# Designing a minibinder for an antitoxin SocA-like Panacea domain-containing protein

Target sequence: MKSIDLGHIVTHFINQKGDTISHKKLHKLIYYVEAWNLVHLNIPIVDENFEAWVHGPVIPQLYQELKEFGFNDIKVVNDEFDTVDEEIEAIIRKNNLTTDQLDLIYSVLNKYGGLNSLELELLTHNEVPWIEARNGYAPHQPCNNIITKERMKEFYSAMN

Starting binder: DDDDDDDDDEFREFLRHLDALLRRLRQDLREERENGGVSSLSEFYSPETIERMIEQYEGYKNQ

A model of the two together, with the target as the first chain:
Amino acid sequence: MKSIDLGHIVTHFINQKGDTISHKKLHKLIYYVEAWNLVHLNIPIVDENFEAWVHGPVIPQLYQELKEFGFNDIKVVNDEFDTVDEEIEAIIRKNNLTTDQLDLIYSVLNKYGGLNSLELELLTHNEVPWIEARNGYAPHQPCNNIITKERMKEFYSAMN
Amino acid sequence: DDDDDDDDDEFREFLRHLDALLRRLRQDLREERENGGVSSLSEFYSPETIERMIEQYEGYKNQ
Repeated sequence: MKSIDLGHIVTHFINQKGDTISHKKLHKLIYYVEAWNLVHLNIPIVDENFEAWVHGPVIPQLYQELKEFGFNDIKVVNDEFDTVDEEIEAIIRKNNLTTDQLDLIYSVLNKYGGLNSLELELLTHNEVPWIEARNGYAPHQPCNNIITKERMKEFYSAMN
Repeated sequence: DDDDDDDDDEFREFLRHLDALLRRLRQDLREERENGGVSSLSEFYSPETIERMIEQYEGYKNQ
């Protein structure tokens, strides 16, 4: 599925708890959804690749899409739907999401969704996929190296 | 005005961000000590790992 569609699901989950979500936090939650989807379901759920940016994993296409929305708190609600739940149901059907995929998305969000963007950044900075993709770059230096999904699957599979 | 100031501003912003990361890591160690081994990050990392991250980030400030 496209990362923006998954972003709507993630944002809805956070909003249901009475919180808002920054674009920085959104990228990290999508990253962990992909990582654990690779581990437990053996296939990617996110179409795009992650790059090893200074503050953690980022999908550049998603970054540009969120930039067009002004980088404020992200809302799931769309005027084309009567409720946010209807919009999420439409995304689920559009992407043919299975019960196993949905259960895993929500399980990942239950584990990581209580952390703020800074805490999530700290997690990614201590994990091999991001660290290795940064190899040869100063800590503050911009980097567009890809965090490969193969390395994500390898590392998070071993974290049992 | 100018070009050098933009690079310096980005680096100063990075240093402020490192300070925020360090403050969060140190706070997590305090929370863990005060709450019987429980903090926001304790589900993910040991105190030893948090201490290594602190040393690493302090090293970045000295570059």

The site combines a helical patch, including target L118, E119, L122 and L123, with loops carrying target H55, P139 and H140. The 63-residue binder meets it with two helices and their connecting loop.

All structures and outcomes here are computed predictions, and binding has not been measured. Each mutant is made from, and compared with, the best design so far, called the working design. Residues belong to the binder unless marked as the target's.

## M to L at position 53

M53, in helix 2, rests against target L122 and N126. How does leucine compare?

Result: The mutant ranks worse and is dropped. L53 keeps only target N126, probably because its shorter, branched side chain lacks methionine's reach.

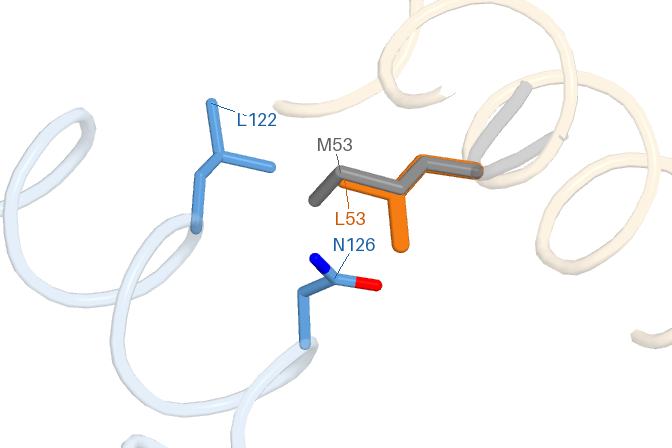
M to L at position 53 beside target L122 and N126, with the old side chain gray, the new orange and target residues blue. Each close-up shows one of several predicted models, with close polar atoms joined by dashes; the discussion ignores those that don't recur across predictions.

## F to H at position 44, Y to L at 57, G to E at 59

Loop residue F44 touches target K111, Y112, L115 and L123. In helix 2, Y57 touches target L122 and hydrogen-bonds to target H125, while G59 has no stable contact. What follows from replacing all three?

Result: Predicted binding is far weaker, and the working design stays. The binder cannot be placed reliably, so contacts offer no explanation.

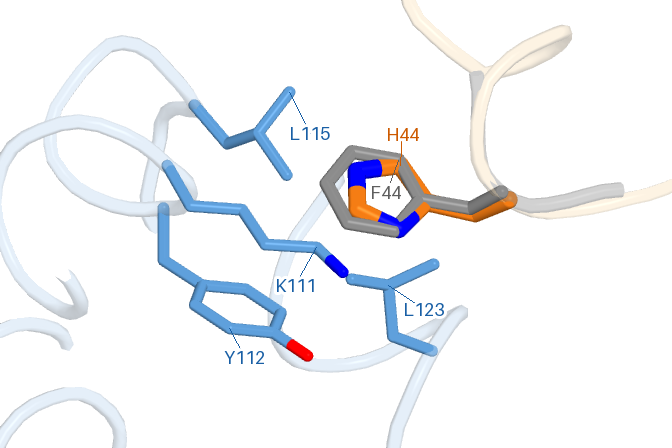
F to H at position 44, with target K111, Y112, L115 and L123.

## Q to R at position 56

Q56, in helix 2, has no lasting target contact. What does arginine do here?

Result: This mutant ranks better and becomes the working design. R56 hydrogen-bonds to the backbone of target H125, suggesting that the longer side chain bridges a gap.

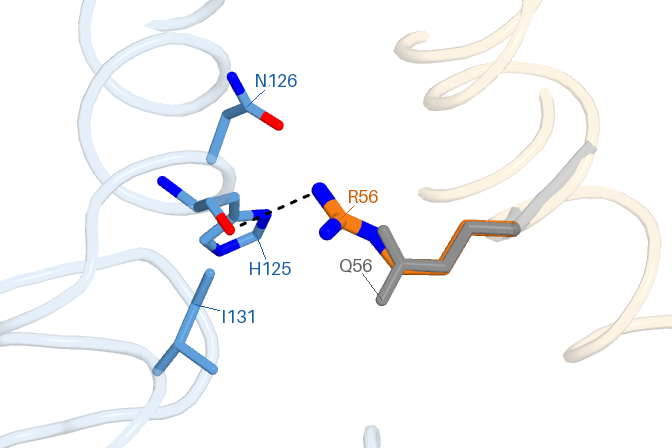
Q to R at position 56, with target H125, N126 and I131.

## M to L at position 53, alongside R56

M53 still touches target L122 and N126. How does leucine fare in this setting?

Result: It again ranks worse, so methionine stays. Y57 gains packing against target H125, but L53 misses target L122 and Y45 loses its hydrogen bond to target E127. The losses apparently outweigh the gain.

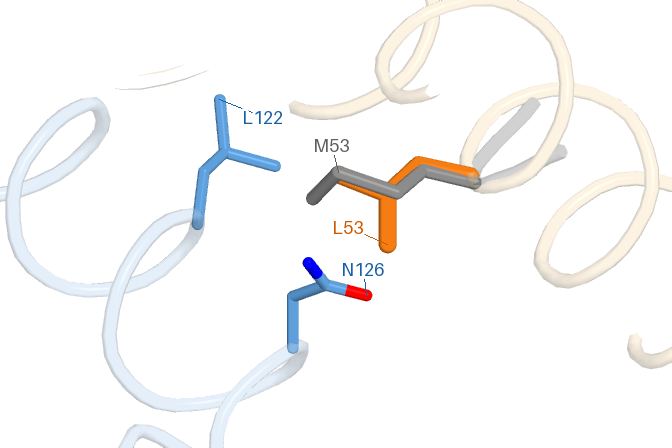
M to L at position 53, with target L122 and N126.

## M to F at position 53

What if an aromatic ring replaces methionine against target L122 and N126?

Result: Predicted binding is far weaker, and the mutation is discarded. F53 touches only target N126, and R56 loses its bond to target H125. The rigid ring may fit poorly where methionine can bend.

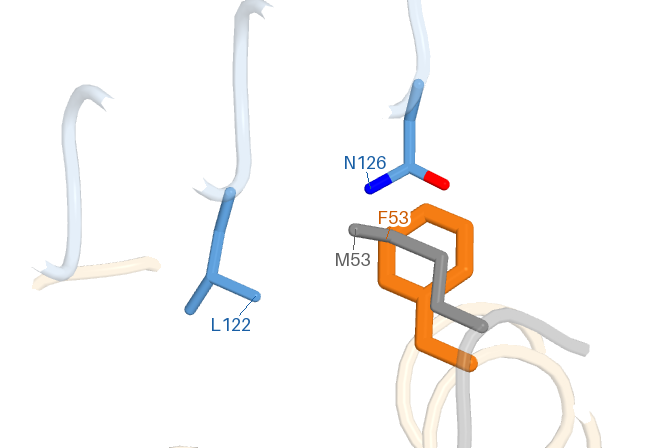
M to F at position 53, with target L122 and N126.

## L to I at position 25, T to H at 49, Y to V at 57

L25, in helix 1, and Y57 both touch target L122, and Y57 also bonds to target H125. T49, in helix 2, grazes target N126. How does this combination rank?

Result: It ranks far worse and is dropped, with no dependable placement on the target. Both mutants replacing Y57 behave this way, hinting that tyrosine matters, though neither isolates it.

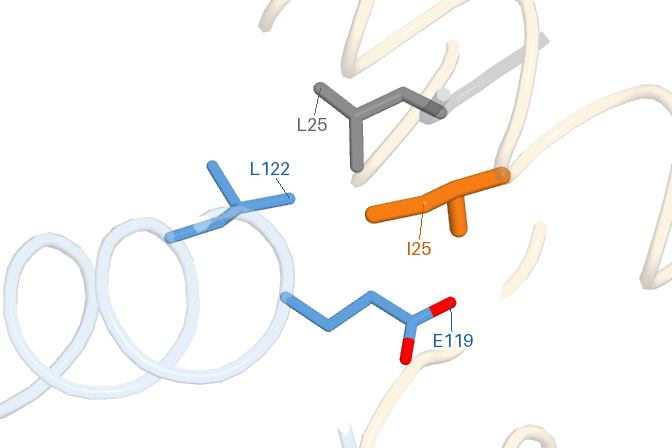
L to I at position 25, with target E119 and L122.

## F to D at position 44

F44 lies against target K111, Y112, L115 and L123. What happens with a small acid there?

Result: The ranking is about the same, and F44 stays. D44 holds no contact, and Y45 loses both hydrogen bonds to the target. L41 now meets target L122, which may compensate.

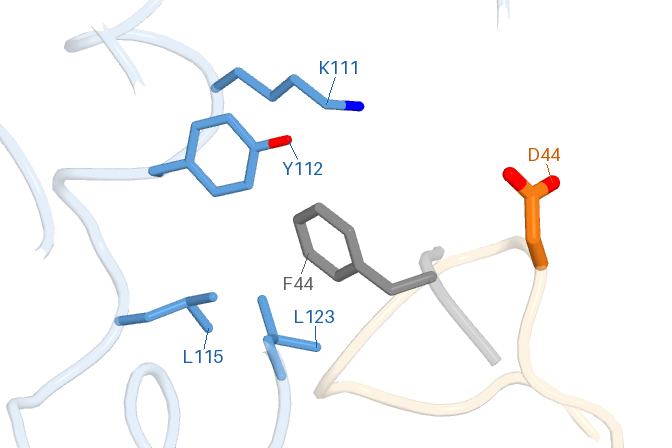
F to D at position 44, with target K111, Y112, L115 and L123.

## E to R at position 10, S to E at 40, Y to L at 45

E10, in helix 1, has no stable contact. In the loop, S40 brushes target L115 and E119. Y45 touches target L123 and N126, and hydrogen-bonds to target E127 and the target L123 backbone. How do the replacements fare?

Result: Predicted binding is far stronger, making this the working design. R10 meets target P142, and D7 gains a hydrogen bond to target H140. L45 keeps tyrosine's packing without its hydrogen bonds, while E40 sits near the similarly charged target E119. The added grip on the target loop may outweigh that repulsion, but individual contributions are unresolved.

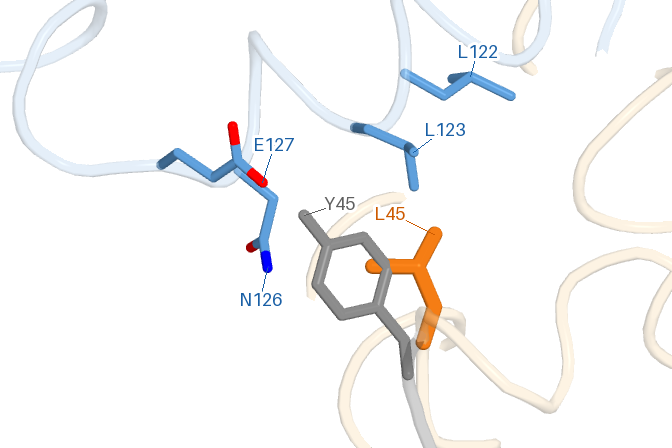
Y to L at position 45, with target L122, L123, N126 and E127.

## G to P at position 37

G37 sits in the loop without a regular target partner. What does stiffening it do?

Result: The mutant ranks worse, so glycine stays. P37 also lacks a partner. E40 and L41 gain contacts, but R24 loses target L122, perhaps because proline reshapes the loop.

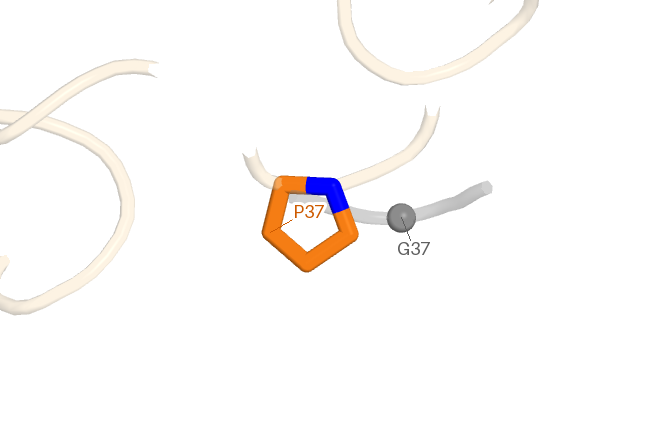
G to P at position 37, with no target residue close enough to draw.

## E to R at position 40, L to R at 41, L to E at 45

E40 lies near target E119, which L41 touches, and L45 meets target L123 and N126. How does the loop take these charges?

Result: It ranks far worse and is set aside. The binder shifts, E45 hydrogen-bonds to target S107, and neither new arginine holds a contact. L21 leaves target L118, and R24 loses its salt bridge to target E119. Charges probably replace the leucines poorly beside this hydrophobic patch.

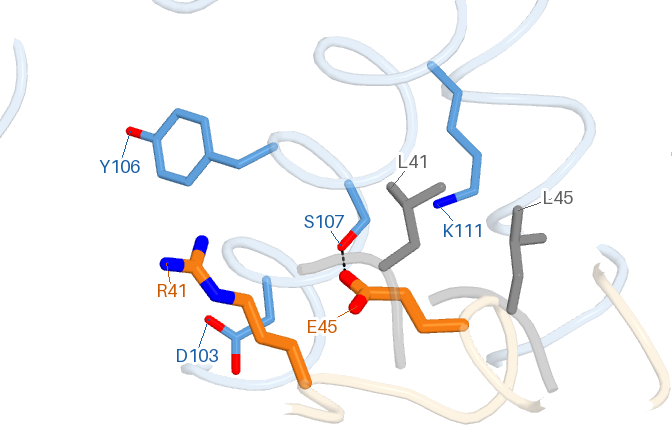
L to E at position 45 and L to R at 41, with the old binder overlaid on the new pose beside target D103, Y106, S107 and K111.

## F to K at position 11, E to K at 13, A to F at 20

Along helix 1, F11 touches target H140, E13 has no stable partner, and A20 grazes target L118. What do two lysines and a ring change?

Result: Predicted binding is stronger, and all three mutations enter the working design. F20 packs against target L118, a plausible hydrophobic gain, though not tested alone. K11 still touches target H140, and K13 remains free. Y60 gains a hydrogen bond to target H140, while R56 loses its own to target H125.

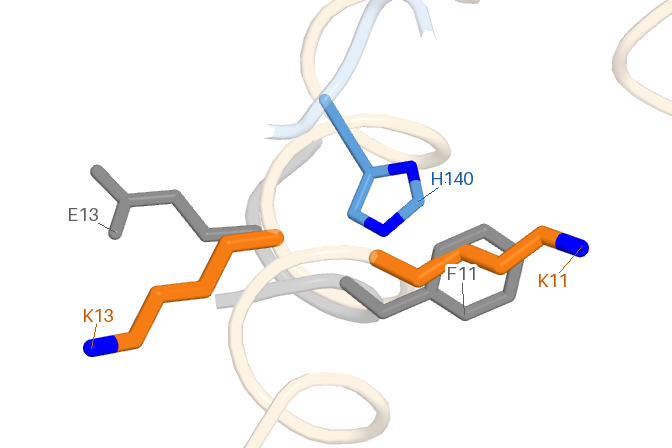
F to K at position 11 and E to K at 13, with target H140.

## F to P at position 20, E to Q at 32, M to L at 53

F20 covers target L118, M53 spans target L122 and N126, and E32, in helix 1, holds no contact. What is the combined effect?

Result: The ranking barely moves, and the working design stays. P20 only brushes target L118, Q32 remains free, and L53 misses target L122. Gains elsewhere, including R56's restored bond, may offset these losses.

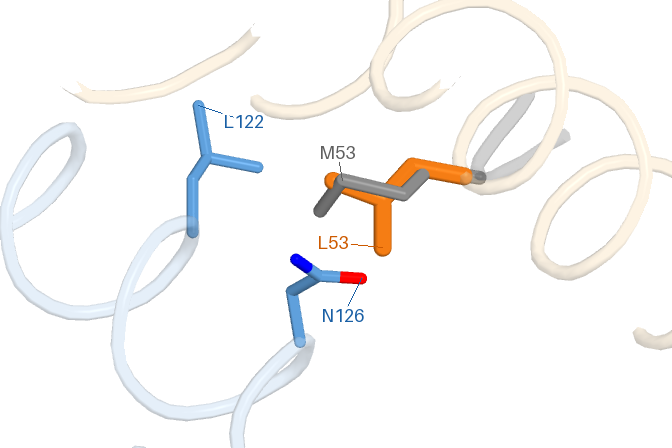
M to L at position 53, with target L122 and N126.

## F to R at position 20, Y to E at 60, K to R at 61

F20 touches target L118. In helix 2, Y60 meets target P139 and bonds to target H140, while K61 has no stable partner. How do charged replacements compare?

Result: Predicted binding is essentially unchanged, and nothing is carried forward. E60 lacks tyrosine's hydrogen bond and R61 stays free, but R20 and E60 preserve the packing, which may suffice alongside new bonds from E40 and R56.

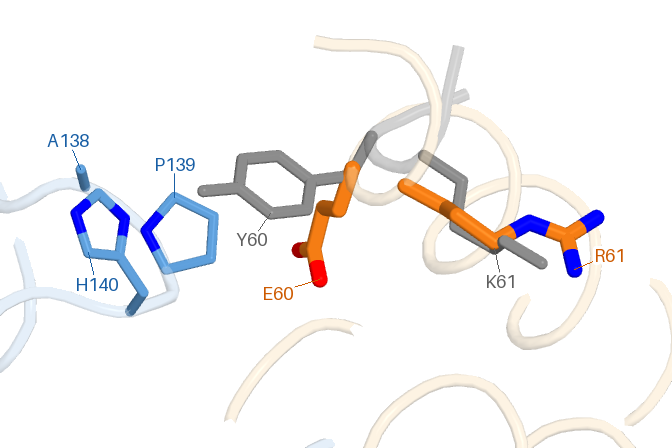
Y to E at position 60 and K to R at 61, with target A138, P139 and H140.

## R to E at position 10, K to F at 11, E to K at 43

R10 touches target P142, K11 meets target H140, and loop residue E43 grazes target K111. Where does this mutant rank?

Result: It ranks worse and is dropped. F11 keeps target H140, but E10 and K43 hold no contacts, and D7 loses its hydrogen bond. A looser hold on the target loop is a likely cause.

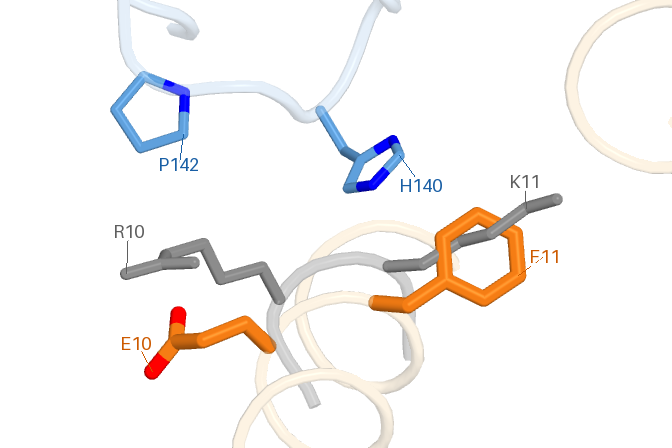
K to F at position 11 and R to E at 10, with target H140 and P142.

## D to A at position 7, L to F at 21, R to P at 24

In helix 1, D7 bonds to target H140. L21 and R24 touch target L118 and L122, and R24 forms a salt bridge with target E119. What happens when all three change?

Result: Predicted binding is far weaker, so none is kept. F21 retains leucine's contacts and adds target E121, but A7 and P24 only skim the target. The lost polar bonds and proline's strain on the helix could both contribute.

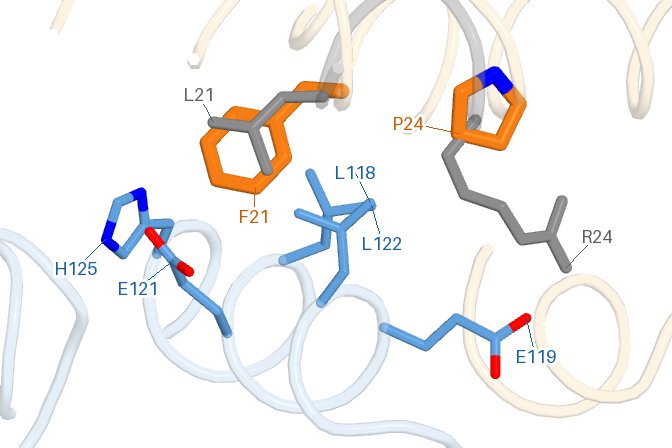
L to F at position 21 and R to P at 24, with target L118, E119, E121, L122 and H125.

## R to E at position 10, E to K at 43, Y to E at 60

R10 meets target P142, E43 brushes target K111, and Y60 engages target P139 and H140. What does this redistribution of charge do?

Result: The mutant ranks worse and is not adopted. E60 keeps only target P139, K43 has no stable partner, and E10 merely grazes target H140. Losing R10 again seems costly, although both such mutants also carry K43.

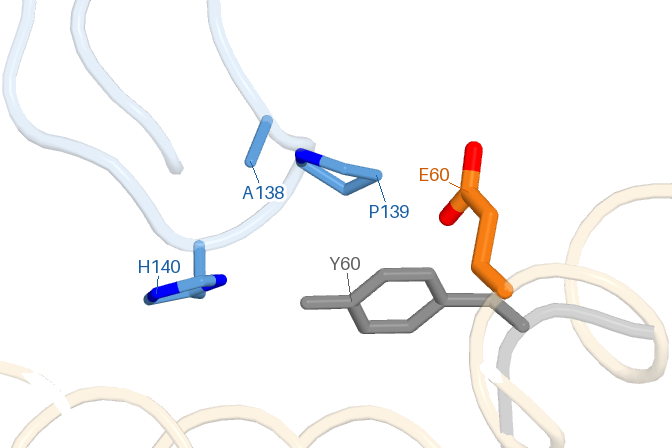
Y to E at position 60, with target A138, P139 and H140.

## The final design and what the target wants

The best design carries R10, K11, K13, F20, E40, L45 and R56, and ranks far better than the start, with a confidently predicted interface.

Final binder: DDDDDDDDDRKRKFLRHLDFLLRRLRQDLREERENGGVSELSEFLSPETIERMIERYEGYKNQ

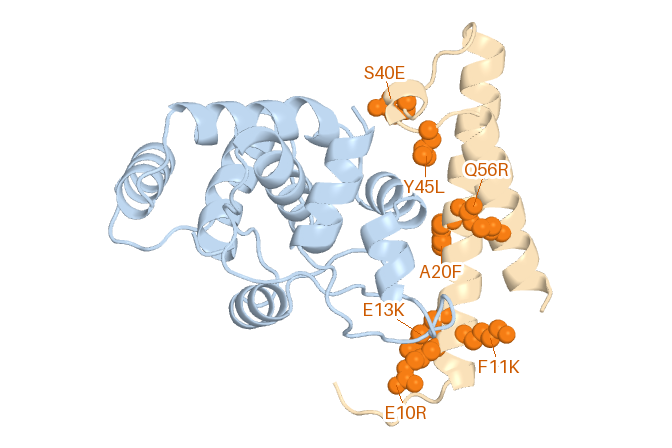
The final complex, with the target pale blue, the binder pale orange and side chains differing from the start as orange spheres.

The predictions favor hydrophobic cover over target L118, L122 and L123, supplied by F20, L21, L25, L45, M53 and Y57. Flexible methionine at 53 has the most direct support. Around this core, R24 pairs with target E119, while the never-mutated F14 and H17 provide aromatic packing and hydrogen bonds, respectively.

Arginine is favored at 56, although its bond is absent from the final model, and probably at 10, beside target P142. Positions 20, 44 and 60 appear more tolerant.

The predictions discourage leucine or phenylalanine alone at 53, and proline at 37. Combined mutants also argue, less directly, against replacing Y57, putting proline at 24, or placing charges at 41 and 45.